Scientist: The target is an MpsC family Na-translocating system protein from Virgibacillus alimentarius: MLRTSKQKNAIDKREVIRIYNQINQEIYDTGISQQKIEISENSLMIFAVHKRVEALKILRDNYPELVSYGNTALFTEFKAKLKENIEDLTGMNIMSILMDYDAATQHSCDIIYFDKNIQNK

The starting binder is a nanobody: QVQLVESGGGLAQAGGSLRLSCAASGRTSSIQSTAWFRQPPGKEREFVAAGTRSGRLTYYADSVKGRFTISRDNAKNTVYLQMNSLKPEDTAVYYCAAEVLRDPRTGELYVYWGQGTQVTVSS

Modelled complex:
């Protein structure tokens, strides 16, 4: 009987790190040098420092817009895998993922919004 | 190391079709993308088509869009260029190129080129 009290999900940061690193290796074939995870209310934030391989870099000099589209496609695939794996881990519904990467400093940020409070109290 | 061998070139009539193959050997698991370029007589080498390892992302030069299709057979480590509705201006030496990840930690890439295959389209 599991209806006596509604338990809040506790997000295991170690498992989030493992998932993120696995996806990053699969998509970009690179490691992560620094990583930090923060949880606040209904959001999970992942900050990382890592090198990302540009898609279709061979085209950069003469076809830079195609390189940009390729990098966007890798972002889209990463986001889809992150959503699937984090939902599987937590059993919770993700409303949105906002991602960005600064290639000059190799810093990335992922902000994951859930449909309910995820903060462990 | 990666070696690339193009094949499937030859003579075609305008409106005809050819399928080029780019067979990869060596450390093929490190290939991140494959592209086709061509060099028309007396002109600079120009981009034709490209695809990523997953096959989910493809690109085409405007001059070939709708007529050419890039595809991949991962079991054979081969990338294809299906060329339909050929025109005399498609006459060129066609090259495949592969971007190979040499170091996952730095993201270092090297580009390997094939020797090329001649395509001649007569009017």
């Amino acid at each position: 009987m599991l209806r006596t009290s509604k338990q809040k999900n506790a997000i295991d940061k170690r498992e989030v790190i493992r998932i993120y690193n696995q996806i990053n290796q699969e998509i970009y074939d690179t490691g992560i040098s620094q990583q930090k995870i923060e949880i606040s209310e209904n959001s999970l934030m992942i900050f990382a420092v890592h090198k990302r391989v540009e898609a279709l870099k061979i085209l950069r000099d003469n076809y830079p817009e195609l390189v940009s589209y390729g990098n966007t496609a890798l972002f889209t695939e990463f986001k889809a895998k992150l959503k699937e794996n984090i939902e599987d881990l937590t059993g919770m519904n993700i409303m949105s993922i906002l991602m960005d990467y600064d290639a000059a400093t190799q810093h990335s940020c992922d902000i994951i919004y859930f449909d309910k409070n995820i903060q462990n109290k | 190391q990666v070696q690339l061998v193009e094949s499937g070139g030859g003579l075609a009539q305008a409106g005809g079709s050819l399928r080029l193959s780019c067979a990869a050997s060596g450390r093929t698991s490190s290939i991140q993308s494959t592209a086709w370029f061509r060099q028309p007589p007396g002109k600079e080498r120009e981009f034709v088509a490209a695809g990523t390892r997953s096959g989910r992302l493809t690109y085409y030069a405007d001059s070939v869009k709708g007529r050419f299709t890039i595809s991949r057979d991962n079991a054979k480590n081969t990338v294809y260029l299906q060329m339909n509705s050929l025109k005399p201006e498609d006459t060129a030496v066609y090259y495949c190129a592969a971007e190979v990840l040499r170091d996952p930690r730095t993201g270092e890439l090297y580009v390997y080129w094939g020797q090329g295959t001649q395509v001649t389209v007569s009017s």

How does it sit on the target?

Colleague: The predictions give it no reliable placement. All structures and outcomes here are computed, and none of these binders has been made or measured. Numbering is sequential along each chain, without an antibody scheme.

Scientist: Does V111R, in the binder's CDR3 loop, sacrifice binding strength?

Colleague: Yes, predicted strength drops. A small hydrophobic side chain becomes long and positively charged, but neither version docks convincingly, so no contact explains the loss.

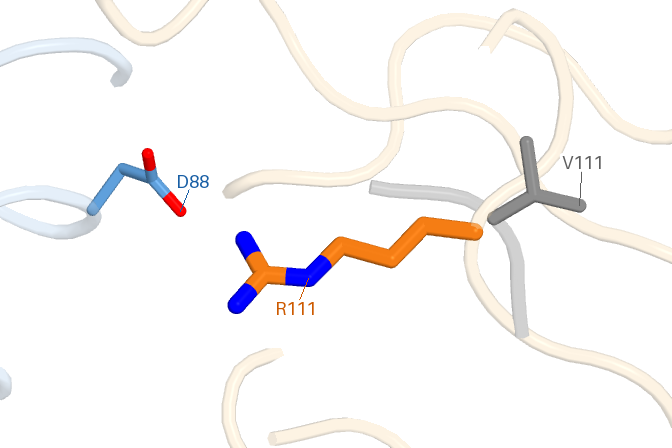
V111R near target D88, with the old binder laid onto the new pose, the old side chain gray, the new one orange and the target blue. These views use one predicted model apiece and draw its polar contacts as dashes; a bond that most other predictions lack is treated as absent in the text.

Scientist: Would G107L, also in CDR3, help or hurt?

Colleague: It is predicted to hurt. Leucine adds bulk and restricts the backbone more than glycine does, though with the placement still uncertain, the cause is unclear.

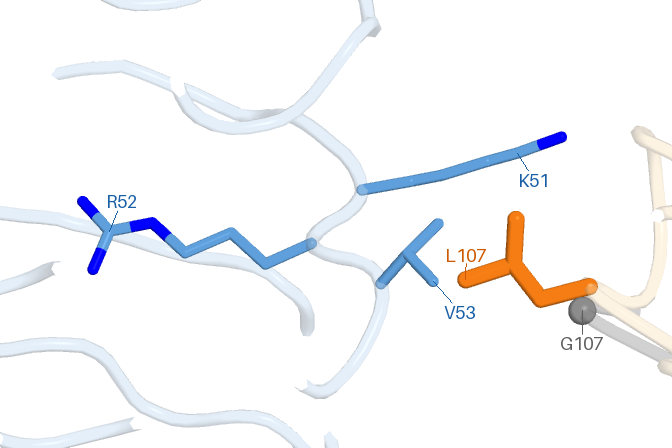
G107L near target K51, R52 and V53, with the old binder laid onto the new pose.

Scientist: How does the V111P variant bind compared with the start?

Colleague: More weakly, as modelled. Proline removes a backbone hydrogen-bond donor and might distort CDR3, but there are no dependable contacts to judge by. The starting design remains the current lead.

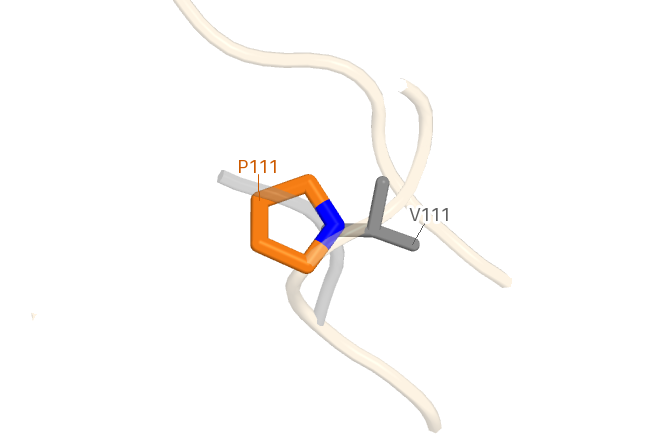
V111P, with the old binder laid onto the new pose and no target residue close enough to draw.

Scientist: What happens to predicted affinity with Y59V, in CDR2?

Colleague: It rises, and this variant becomes the current lead. The binder now has a credible placement, with its V59 against target L56 and Y69. Compact valine may fit a hydrophobic patch where tyrosine is too bulky.

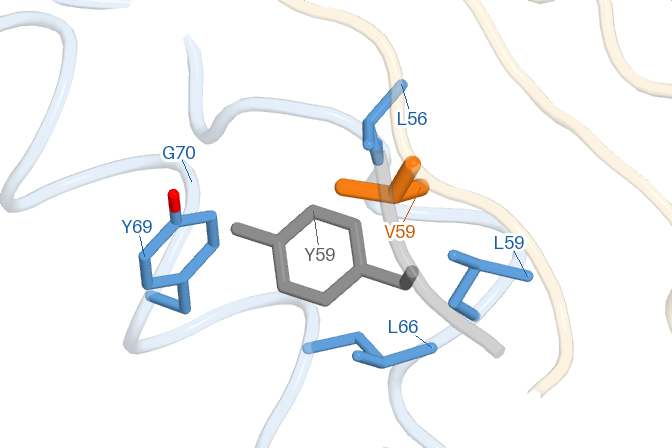
Y59V with target L56, L59, L66, Y69 and G70.

Scientist: Is the L109F variant a poorer binder than the current lead?

Colleague: No, it is predicted to be about equivalent. In CDR3, leucine touches target V53 and K57, while phenylalanine keeps only K57. Binder L101 picks up target V53, and binder A50 loses target L56. These shifts may cancel out, and leucine stays.

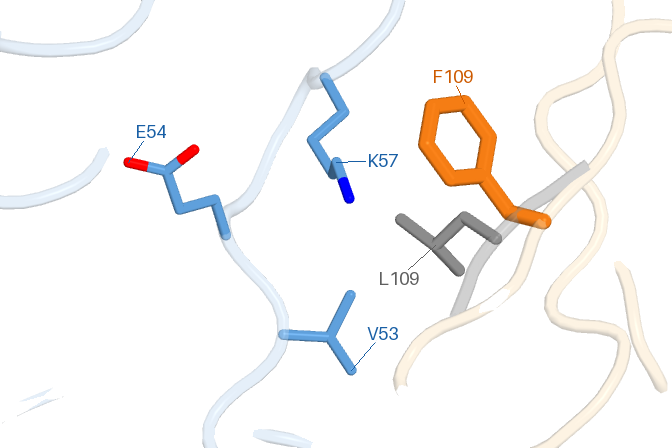
L109F with target V53, E54 and K57.

Scientist: Does L57R, in CDR2, sacrifice binding strength?

Colleague: Yes, the predicted loss is large, so leucine is kept. It lies against target L56 and G70, and with arginine the binder has no reliable placement. A charge is probably costly to bury on that nonpolar surface.

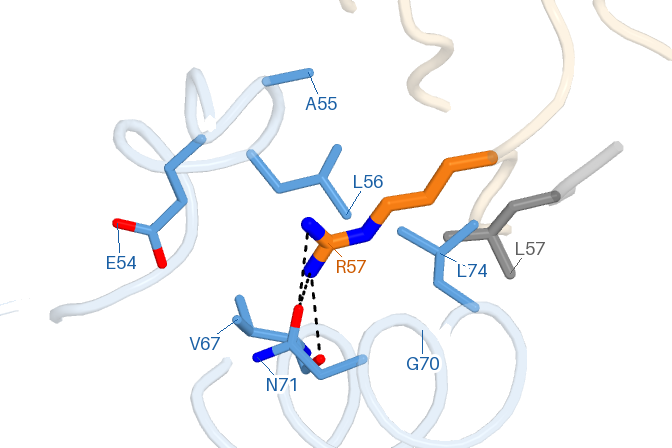
L57R with target residues including L56, G70 and L74.

Scientist: Would R105W, in CDR3, help or hurt?

Colleague: Neither, really, in the predictions. Arginine only grazes target K51, while tryptophan rests on target G31. Trading one seemingly peripheral contact for another brings no clear benefit, so arginine stays.

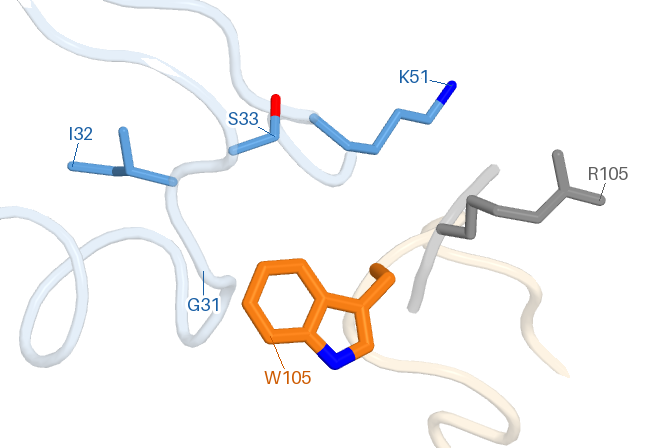
R105W with target G31, I32, S33 and K51.

Scientist: How does the E99Q variant bind compared with the current lead?

Colleague: It is predicted to bind more tightly, and it takes over as lead. This CDR3 glutamate sits against target L56, K57 and I58, hydrogen-bonding to the backbone of the latter two. Glutamine keeps those bonds and the K57 packing, and adds bonds to the backbone of target E54 and A55. Its amide can donate as well as accept hydrogen bonds, which probably suits this backbone better than a carboxylate does. Elsewhere, binder S33 gains a bond to the target A55 backbone, while binder A50 and W113 lose contact with target L56 and I58, respectively.

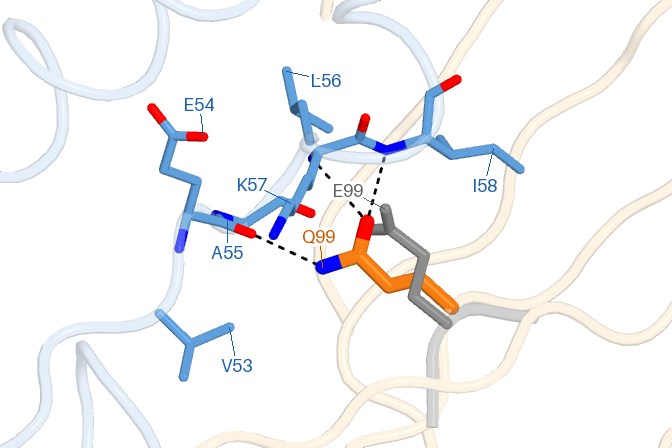
E99Q with the target stretch from V53 to I58.

Scientist: Describe the change in predicted affinity from S33A, in CDR1.

Colleague: It holds about steady, and serine is retained. Alanine lacks the hydroxyl to bond with the target A55 backbone and merely brushes A55 and L56. Binder F37 also loses contact with target I58. The serine's bond therefore seems dispensable.

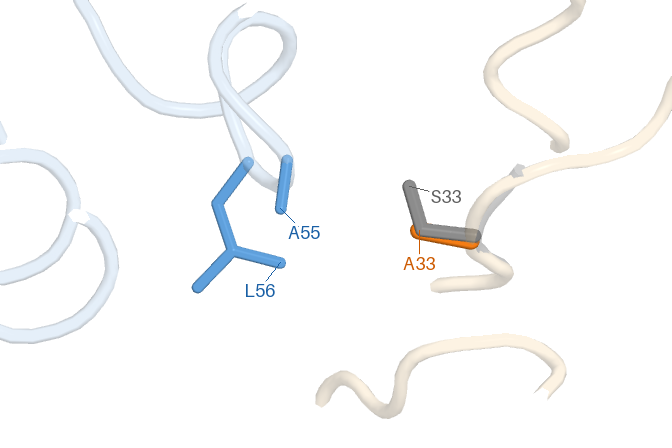
S33A with target A55 and L56.

Scientist: Is the V111Y variant a poorer binder than the current lead?

Colleague: No, it is predicted to be better, and the mutation is carried forward. Both side chains lean on target I58, and binder L57 loses contact with target L74. The aromatic ring may cover I58 more fully, but the contacts alone don't explain the gain.

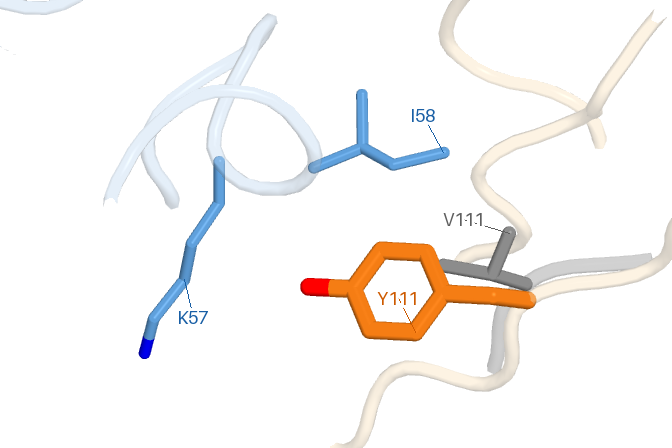
V111Y with target K57 and I58.

Scientist: Does T106I, in CDR3, sacrifice binding strength?

Colleague: Yes, predicted strength falls sharply, so threonine stays. It only skims target K51, yet with isoleucine the binder sits differently and this position has no consistent contact. Perhaps the hydroxyl helps shape the loop, since so faint a contact hardly accounts for the loss.

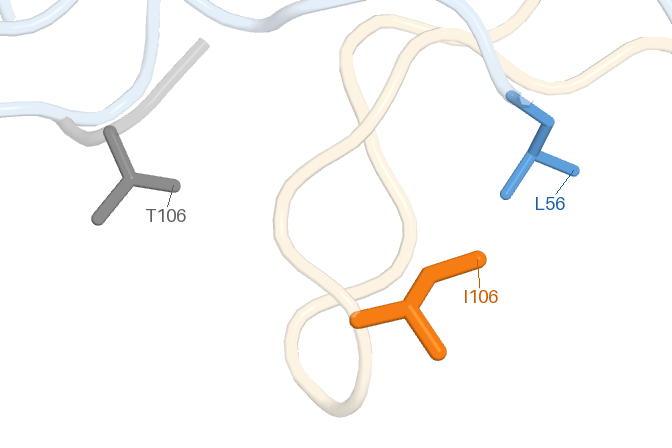
T106I near target L56, with the old binder laid onto the new pose.

Scientist: Would A97D, at the base of CDR3, help or hurt?

Colleague: It is expected to hurt badly, and alanine is kept. Alanine just reaches target I58, whereas aspartate leaves the docking uncertain. A larger, charged group may be hard to accommodate beside that hydrophobic residue, or may disturb the loop's base.

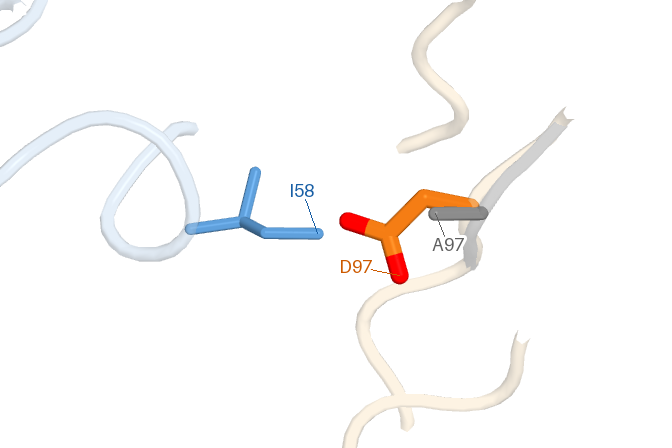
A97D near target I58, with the variant laid onto the earlier design's pose.

Scientist: How does the Q32W variant bind compared with the current lead?

Colleague: Far more weakly, by prediction, so the lead is unchanged. This CDR1 glutamine lightly touches target Y28, D29, V53 and E54. With tryptophan, no convincing placement emerges, possibly because its rigid rings crowd a partly acidic spot better suited to a flexible, polar side chain.

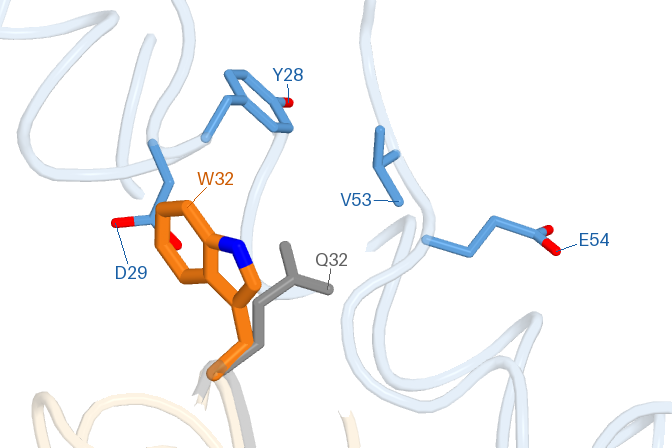
Q32W near target Y28, D29, V53 and E54, with the variant laid onto the earlier design's pose.

Scientist: What does L57S do to predicted affinity?

Colleague: It falls steeply, and leucine stays. Leucine nestles against target L56, Y69 and G70, while the serine variant has no dependable placement. Since small, neutral serine and long, charged arginine both fare badly, losing hydrophobic packing is the likely common cause.

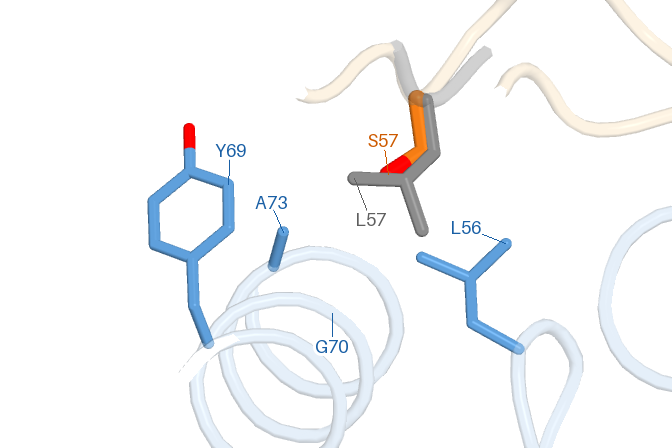
L57S near target L56, Y69, G70 and A73, with the variant laid onto the earlier design's pose.

Scientist: Is the R56V variant a poorer binder than the current lead?

Colleague: No, it is modelled as a better binder and becomes the lead. This CDR2 arginine forms a salt bridge with target E77 but also lies near the positive target K81. Valine gives up the bridge, avoids the repulsion and packs against target L74 and E77. Binder L57 also regains target L74, and binder Q32 now touches and hydrogen-bonds to target D29. Together, these changes plausibly outweigh the salt bridge.

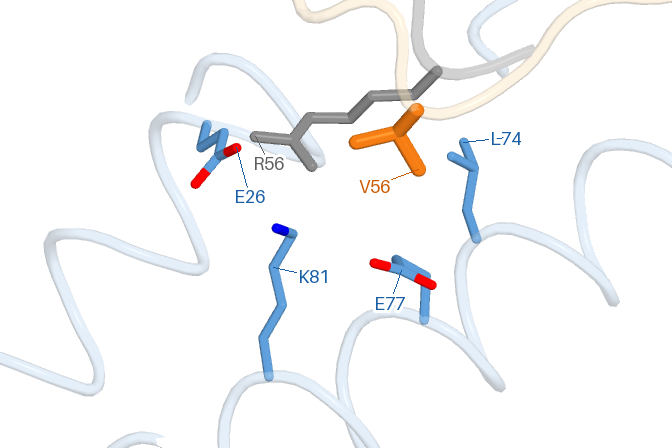
R56V with target E26, L74, E77 and K81.

Scientist: Which design is best overall?

Colleague: The one carrying R56V, Y59V, E99Q and V111Y: QVQLVESGGGLAQAGGSLRLSCAASGRTSSIQSTAWFRQPPGKEREFVAAGTRSGVLTVYADSVKGRFTISRDNAKNTVYLQMNSLKPEDTAVYYCAAQVLRDPRTGELYYYWGQGTQVTVSS

It is predicted to bind far better than the start, with moderate confidence in its interface.

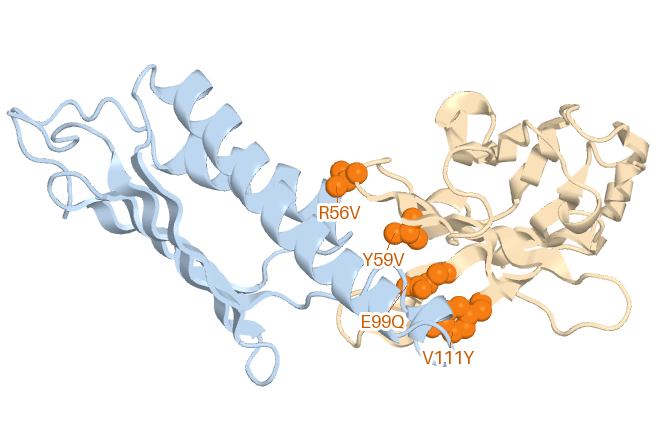
The whole final complex, with the target pale blue, the binder pale orange and side chains that differ from the start as orange spheres.

Scientist: What does this target want from a binder?

Colleague: The predictions favor aliphatic side chains in CDR2, where V56, L57 and V59 together cover target L56 and the helical surface of Y69, G70, L74 and E77. They also favor a neutral amide at binder 99, bonding to the target backbone between E54 and I58, and tyrosine at binder 111 against target I58.

Around that core, binder framework residues F37 and F47 cover target I58, L59, Y63 and L66, and binder R53 forms a salt bridge with target D29, though no variant probes them. Binder Q32 offers D29 a polar partner, while binder positions 33, 105 and 109 tolerate the mutations tried.

The predictions disfavor polar or charged side chains at binder 57, aspartate at 97, tryptophan at 32 and isoleucine at 106. In the starting design, they also disfavor leucine at 107 and arginine or proline at 111. Even a residue that scarcely touches the target can be costly to change.